# Designing a nanobody against a TRAM domain-containing protein

The target is a TRAM domain-containing protein from Chloroflexota.

Target sequence: MAIYKVSYVVIGRAHPGTIVNLDHRPGAGERVTLGDEDFIVVEVIDLMPPRGDFHFIHATCRPLNENEK

Starting nanobody, numbered sequentially rather than by an antibody scheme: QVQLVESGGGLVQPGGSLRLSCAASGFTFSDYMMTWVRQAPGKGPEWIADIYLDDDSNRDDSTKGRFTISRDNAKNTLYLQMTSLKPEDTALYYCTALKFPLYPGEESVEYRGPGTQVTVSS

Here is the predicted structure of the unmutated complex.
């Protein structure tokens, strides 16, 4: 069973990053809720090669545009 | 300056118990995901368990059954409680510390300790 350790980072305005465990790799274009706000994932990279079932992922997010609110 | 120092390994009989410690210094311990990894001779590394920001009393090691990971942020120390030890648990056990990027432009950081040997034999 794969475990995805994901750090989410927000660009374009100040917002704290967060680390979560997911059962899947997040995708670019995905809407994600961090705290009480929604964001859009714009880039997803592996921080390092997987180790066994453990994946180490970094996801960069941006604030919603006006038409996305 | 950054140090991770494991201790508590040794020779133990099958069915025995052992508690490993990993003492950390030189970084903000509570900001890091801590892991236990083991490596037996001739084999690749095996990730055993991890623990990150844990201020939650329901954090358990349910993923391992025989091994319990825990941390004490006040003492900058990571633990691995091992029970019902078997000969196949024989390996070098080491801890790692990984800081995930939480701000734009921040790089990930990983530190590893030298490890402590666990040998399970009659």
């Amino acid at each position: 069973m794969a475990i995805y350790k994901v750090s989410y980072v927000v660009i374009g305005r100040a917002h704290p990053g967060t680390i979560v465990n997911l059962d899947h790799r997040p995708g670019a274009g995905e809407r994600v809720t961090l705290g009480d706000e929604d964001f859009i994932v714009v880039e997803v990279i592996d921080l390092m090669p997987p180790r066994g079932d453990f994946h180490f992922i970094h996801a960069t997010c941006r604030p919603l545009n006006e038409n996305e609110k | 300056q950054v140090q991770l120092v494991e201790s508590g390994g040794g020779l133990v009989q099958p069915g025995g118990s052992l508690r490993l410690s990993c003492a950390a210094s030189g970084f903000t311990f509570s900001d890091y995901m801590m892991t236990w990894v083991r490596q037996a001779p001739g084999k690749g590394p095996e990730w055993i368990a991890d623990i990150y920001l844990d201020d939650d009393s329901n954090r358990d090691d349910s993923t391992k059954g025989r091994f319990t990971i825990s941390r004490d942020n006040a003492k900058n120390t990571l633990y691995l409680q091992m029970t019902s030890l078997k000969p196949e648990d024989t390996a070098l056990y080491y801890c790692t510390a990984l800081k995930f990027p939480l701000y734009p432009g921040e790089e990930s950081v990983e530190y590893r300790g030298p490890g402590t040997q666990v040998t399970v034999s009659s």

All structures and binding outcomes here are computed predictions, not measurements.

## 1. Y52F

Would you expect the binder mutation Y52F, in CDR2, to destabilise the starting complex?

Result: No, the complex is predicted to be stabilised. The tyrosine only grazes target K5 and I19, whereas phenylalanine packs against both, and binder D54 gains a salt bridge to target K5. Losing the hydroxyl probably lets the ring settle against the hydrocarbon parts of these side chains. This variant becomes the reference, on which further mutations are made and judged.

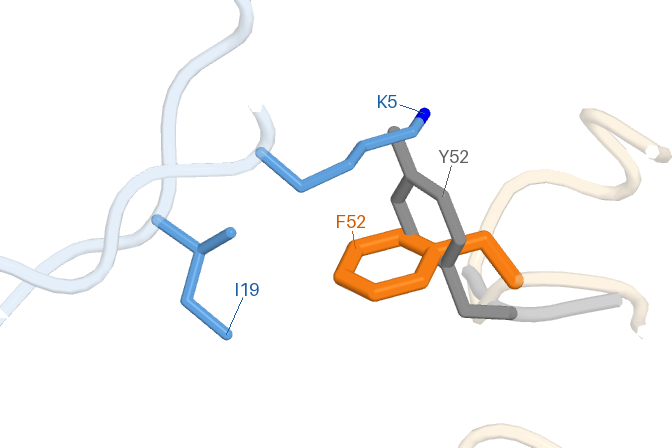
Y52F near target K5 and I19, with the old binder overlaid on the new pose, the old side chain gray, the new one orange and target residues blue. Each close-up shows one of several predicted models, with close polar atoms joined by dashes; only those that persist from model to model count as bonds in the text.

## 2. P101L

What is the net effect on binding of P101L, in CDR3?

Result: A large predicted loss. Binder P101 hydrogen-bonds through its backbone to target S7 and rests against L47 and H58. Leucine instead lies against target S7, G17, T18 and I19 in a shifted pose, and the salt bridge from binder D54 disappears. Proline's rigid ring may hold the loop in register.

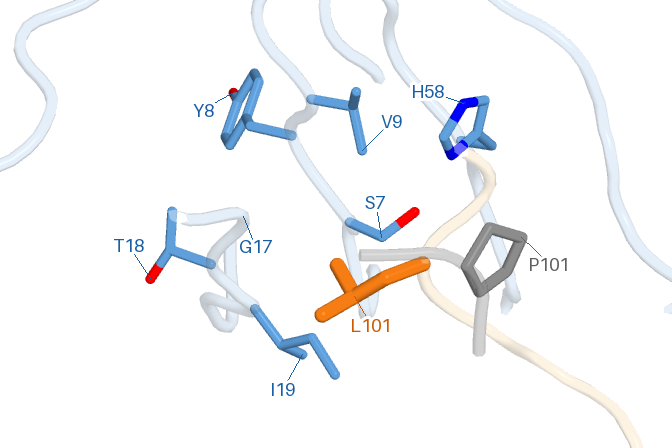
P101L with target S7, G17, T18, I19 and H58.

## 3. L102F

Suppose L102F is introduced into CDR3. What happens to binding?

Result: Predicted binding falls sharply. Binder L102 lies against target G17, T18 and I19, with a backbone-to-backbone hydrogen bond to G17. The variant cannot be placed reliably, so its contacts are unknown, though the ring may be the wrong shape for this spot.

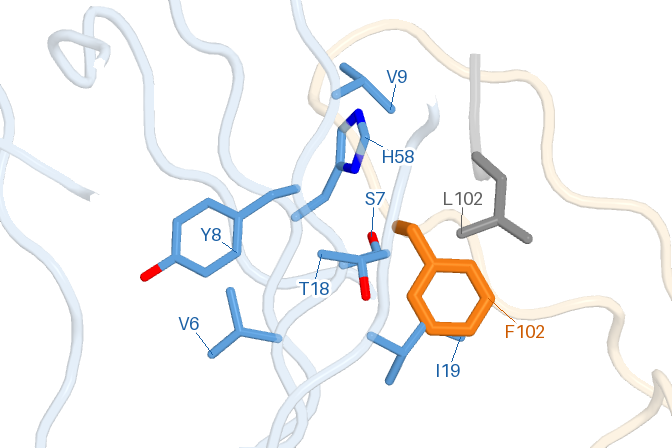
L102F overlaid on the earlier pose, near target S7, V9, T18 and I19.

## 4. P101Y

Where does P101Y belong: stronger binder, weaker binder or no change?

Result: A far weaker binder, by prediction. No dependable arrangement replaces proline's contacts with target S7, L47 and H58. Like leucine, tyrosine adds bulk and frees the backbone, and either could unsettle CDR3.

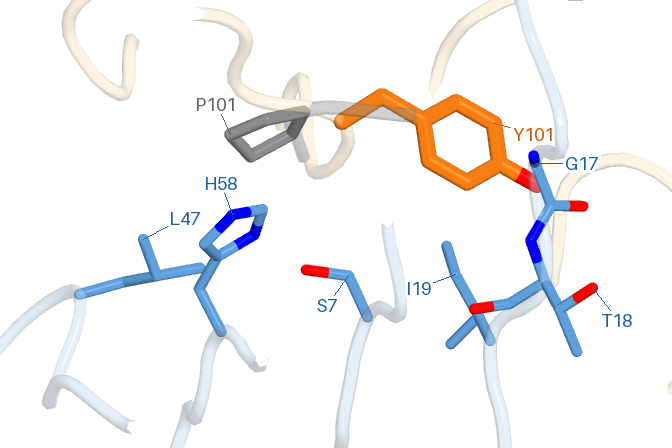
P101Y with target S7, I19, L47 and H58.

## 5. L98F

True or false: relative to the reference, L98F in CDR3 favors binding.

Result: True, and the predicted gain is large. Leucine touches target M48, while phenylalanine reaches both L47 and M48. The broader side chain plausibly buries more of this hydrophobic patch. The reference now carries Y52F+L98F.

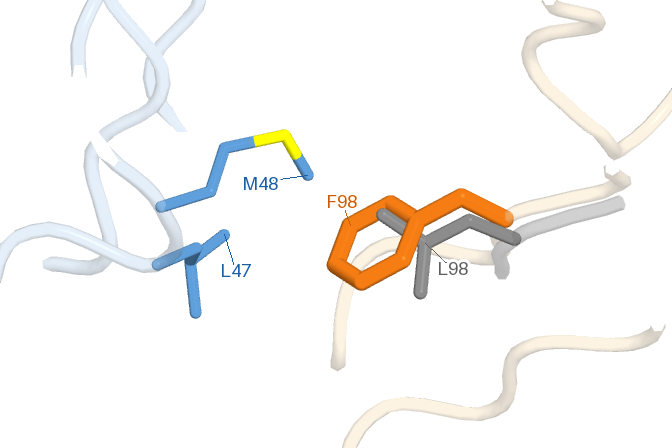
L98F beside target L47 and M48.

## 6. L102P

Would you expect L102P to destabilise the complex?

Result: Yes, severe destabilisation is predicted. Leucine covers target G17, T18 and I19, but the proline variant finds no convincing placement. Proline shortens the side chain's reach and removes the backbone NH. Together with L102F, this suggests that leucine's shape matters beyond its being nonpolar.

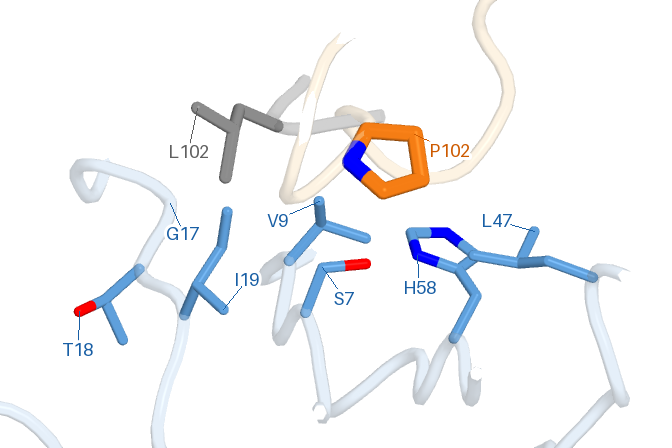
L102P overlaid on the earlier pose, near target G17, T18 and I19.

## 7. M33L

What is the net effect of altering CDR1 with M33L?

Result: A net loss in modelled binding. Methionine spans target M48 and F56, whereas leucine keeps only F56. Among other losses, binder D50 gives up its salt bridge to target R51. A branched, shorter side chain seems unable to match methionine's reach.

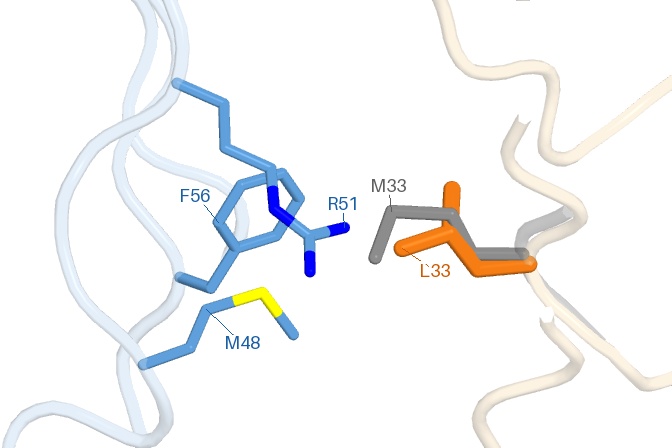
M33L with target M48, R51 and F56.

## 8. F52Q+N58Y

If F52Q+N58Y is introduced into CDR2, what happens to binding?

Result: Binding is expected to drop steeply. Binder Q52 still touches target K5 but leaves I19. Binder Y58 stays against target F54 but lacks asparagine's hydrogen bond to the R51 backbone. Target R51 also trades its salt bridge with binder D50 for one with E110. Either mutation, or both, could be responsible.

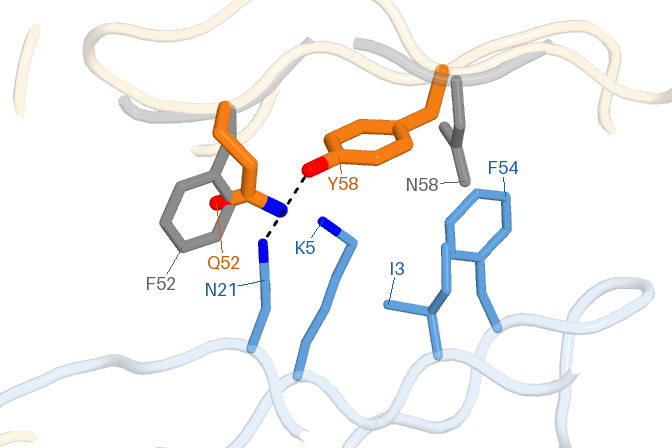
F52Q+N58Y near target K5, N21 and F54, with the old binder overlaid on the new pose.

## 9. P101D

Does P101D give a stronger binder, a weaker binder or no change?

Result: A much weaker binder is predicted, with no trustworthy bound structure. Aspartate would bring a charge to where proline meets target L47 and H58. Since aliphatic, aromatic and acidic replacements all fare badly, the loss of proline's compact ring is the likelier common cause.

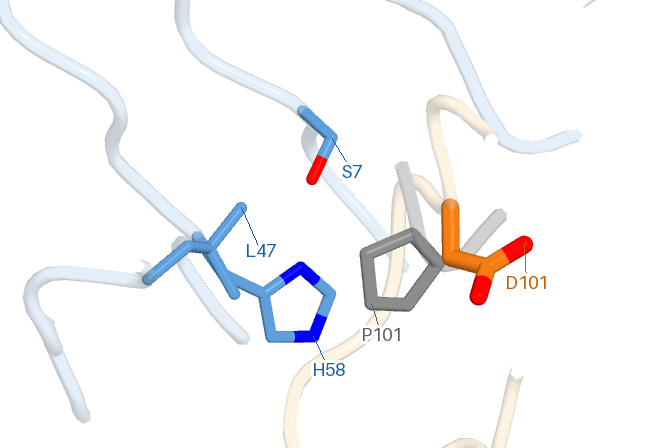
P101D overlaid on the earlier pose, near target S7, L47 and H58.

## 10. Y103K

True or false: Y103K, in CDR3, favors binding.

Result: False; it is predicted to disfavor binding strongly. Binder Y103 only brushes target V9, yet the lysine variant cannot be positioned with confidence. That light contact does not explain the outcome. Perhaps the tyrosine supports the loop's own shape.

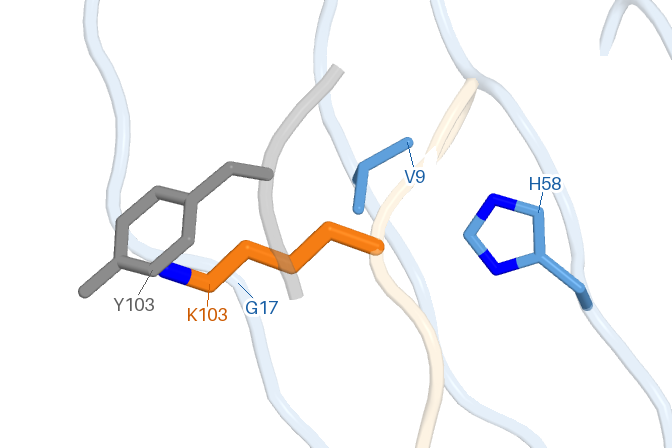
Y103K overlaid on the earlier pose, near target V9, G17 and H58.

## 11. F52E

Would you expect F52E to destabilise the complex?

Result: Yes, and by a wide predicted margin. Glutamate forms a salt bridge with target K5 but loses the ring's contact with I19. The bridges from binder D56 to target K5 and from binder D50 to target R51 both vanish. Another acid may simply compete for a lysine that already has partners, at the cost of nonpolar packing.

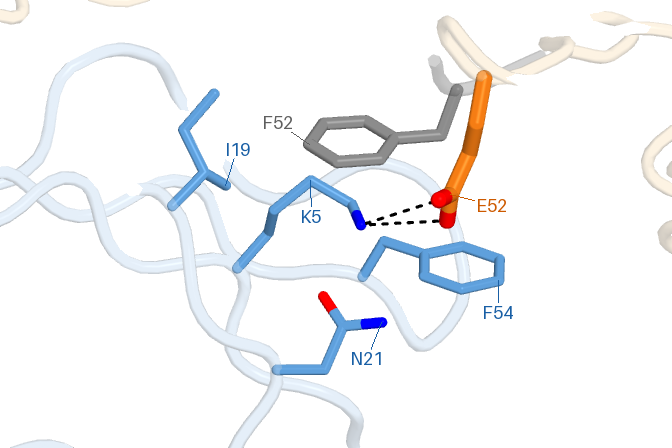
F52E with target K5, I19, N21 and F54.

## 12. T35E

What is the net effect on binding of T35E, in CDR1?

Result: A predicted loss. Threonine's hydrogen bond to target R51 becomes a salt bridge, but binder D50 loses its own bridge to that arginine. The small, neutral side chain apparently shares R51 better than a second acid does.

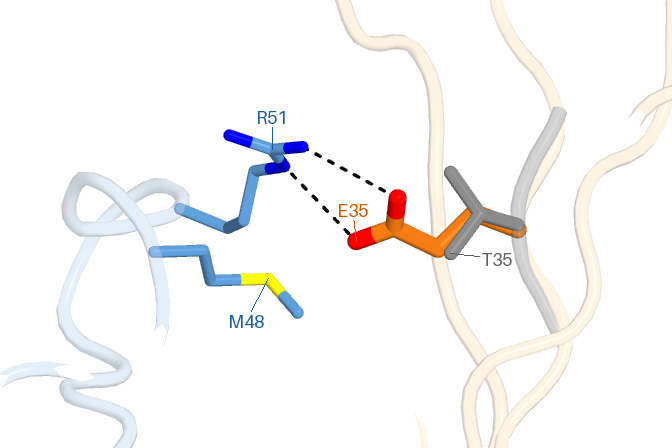
T35E beside target M48 and R51.

## 13. D56I

Suppose CDR2 receives D56I. What happens to binding?

Result: Computed binding decreases. Aspartate pairs with the charge of target K5 and touches F54, while isoleucine finds no lasting partner. Binder S57 picks up target F54, but binder F52 loses its packing against target K5. The missing charge pair probably contributes to the decline.

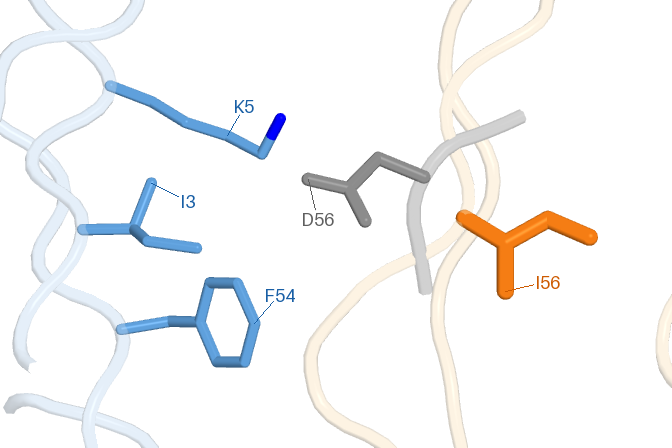
D56I with target I3, K5 and F54.

## 14. M33R

Which bin fits M33R: stronger binder, weaker binder or no change?

Result: A far weaker binder in the prediction. Arginine retains methionine's contacts with target M48 and F56, yet binder T35 and D50 both lose their hold on target R51. A positive charge near that arginine plausibly disrupts its pairing, so reach alone seems insufficient here.

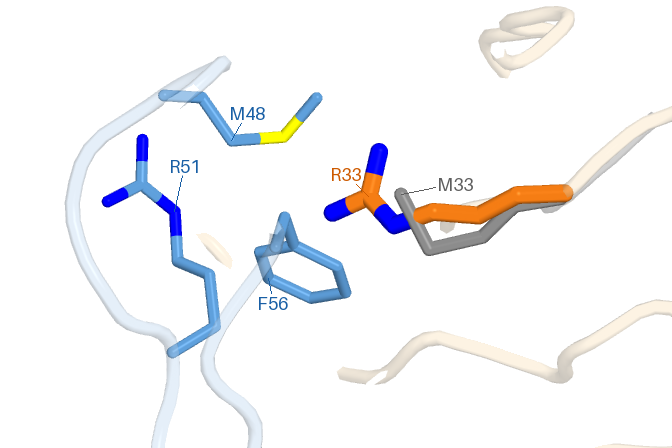
M33R with target M48, R51 and F56.

## 15. S57I+S108I

True or false: S57I+S108I, in CDR2 and CDR3 respectively, favors binding.

Result: True, predicted binding improves. Binder position 57 only skims target F54 before and after. Binder S108 has no stable contact, whereas I108 sits against target L47. Elsewhere, binder L53 gains target I19, and binder D56 moves its packing from target F54 to K5. Extra hydrophobic cover is a reasonable explanation, but neither mutation is tested alone. Both join the reference.

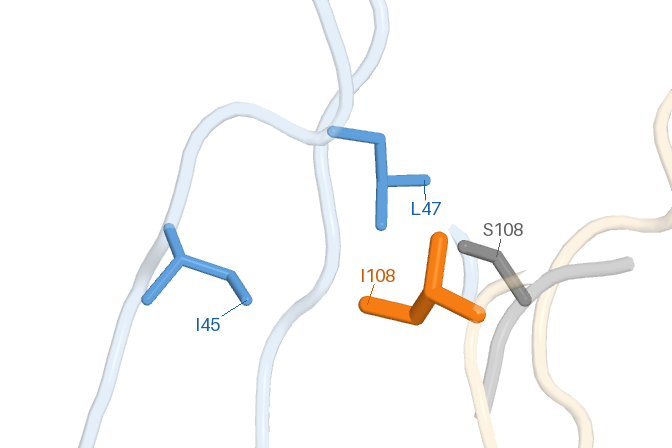
S108I beside target I45 and L47.

## 16. I108R

Would you expect I108R to destabilise the complex?

Result: No, predicted stability stays about the same. Arginine keeps isoleucine's contact with target L47 and adds a hydrogen bond to its backbone. Its hydrocarbon stem may stand in for the nonpolar side chain. The reference retains I108.

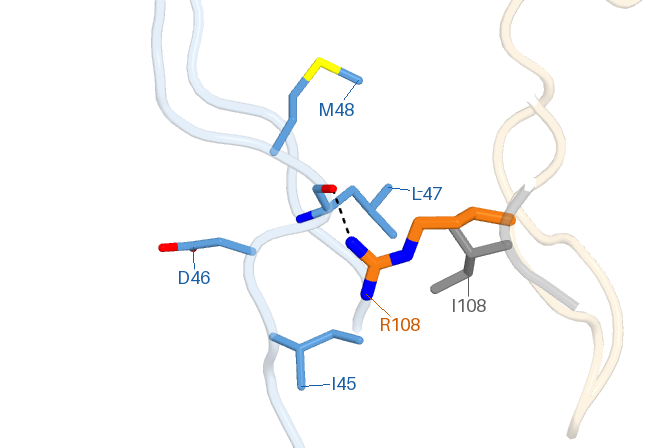
I108R with target I45, D46, L47 and M48.

## 17. N58F

What is the net effect on binding when the reference acquires N58F?

Result: A net loss is predicted. Asparagine touches target F54 and hydrogen-bonds to the R51 backbone. Phenylalanine spreads across target K5, F54 and F56 but cannot form that bond, and binder W47, F52 and D56 each lose some packing. The bond is also absent in the variant containing N58Y, so it may be worth more than added aromatic surface.

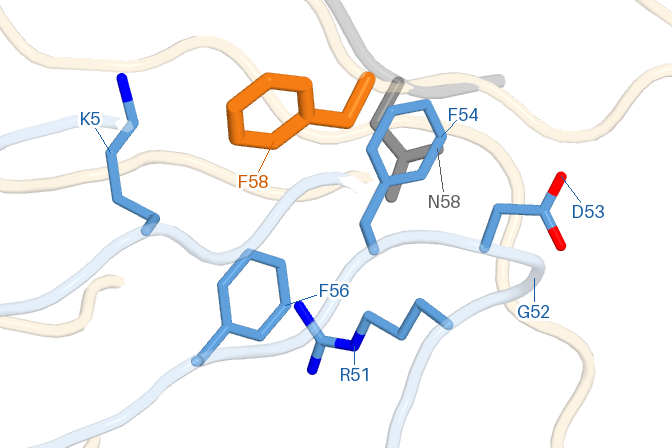
N58F with target K5, R51, F54 and F56.

## 18. P104G+E106G

If P104G+E106G is introduced into CDR3, what happens to binding?

Result: Modelled binding decreases greatly. Binder P104 rests on target V9 and I11, while glycine scarcely reaches V9. Binder position 106 has no persistent contact in either form. Lost packing and a floppier loop could both contribute, and the two mutations' effects cannot be separated.

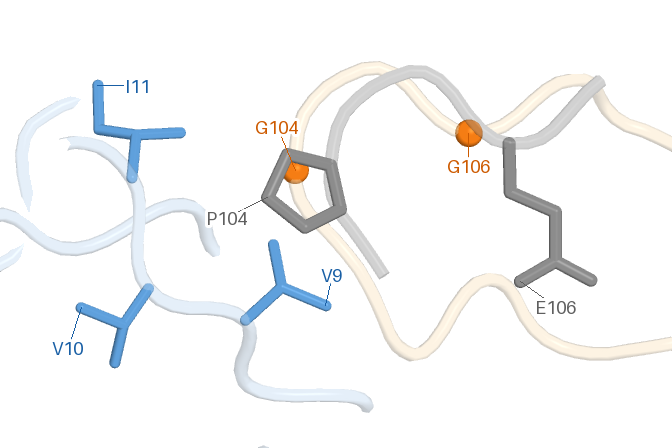
P104G+E106G with target V9, V10 and I11.

## 19. F100W

How would you sort F100W, in CDR3: stronger binder, weaker binder or no change?

Result: A weaker binder is predicted. Both rings contact target K5, S7, I19, L47 and F56, and binder D56 even regains target F54, so the contacts do not explain the loss. Tryptophan may fit less comfortably in a space that phenylalanine already fills.

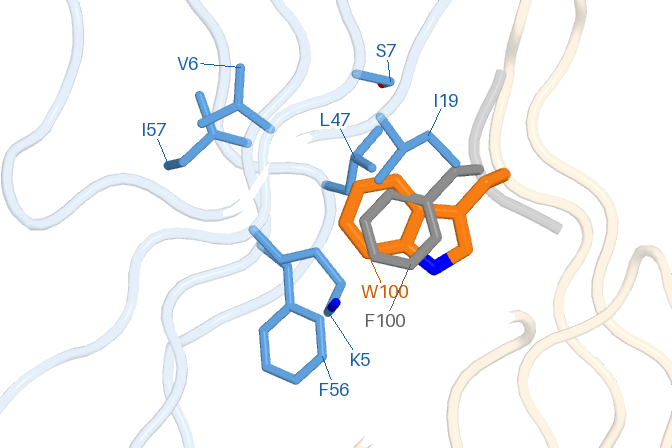
F100W among target K5, S7, I19, L47 and F56.

## What this target wants from a binder

The best design of the series carries Y52F+S57I+L98F+S108I. It is predicted to bind far better than the start, with a confidently modelled interface.

Final sequence: QVQLVESGGGLVQPGGSLRLSCAASGFTFSDYMMTWVRQAPGKGPEWIADIFLDDDINRDDSTKGRFTISRDNAKNTLYLQMTSLKPEDTALYYCTAFKFPLYPGEEIVEYRGPGTQVTVSS

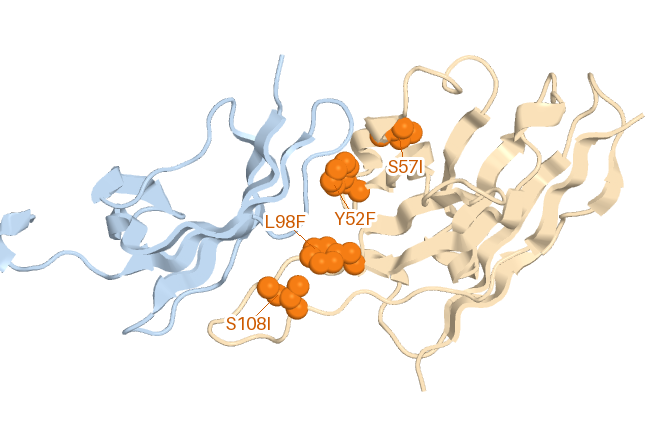
The whole final complex, with the target pale blue, the binder pale orange and side chains that differ from the start as orange spheres.

The predictions favor a closely fitted, largely nonpolar CDR3. Binder F98 covers target L47 and M48, binder F100 sits among target K5, S7, I19, L47 and F56, and binder P101 meets target S7, L47 and H58. Binder L102 lies along target G17 to I19, and binder P104 against target V9 and I11. Binder Y103 is worth keeping despite its light contact, while position 108 accepts isoleucine or arginine against target L47.

Beyond that loop, the predictions favor preserving the partners of two target charges. Target K5 takes a phenylalanine at binder position 52 and aspartates at 54 and 56. Target R51 pairs with binder D50, packs against binder W47 and offers its backbone to binder N58. In CDR1, a long, uncharged methionine at 33 suits target M48 and F56, and threonine is preferred to glutamate at 35.

They disfavor extra acids that displace existing salt bridges, a positive charge at binder position 33, larger rings at 100 or 102, an aromatic at 58, and replacements likely to reshape CDR3. On this surface, a new contact has to be weighed against the ones it disturbs.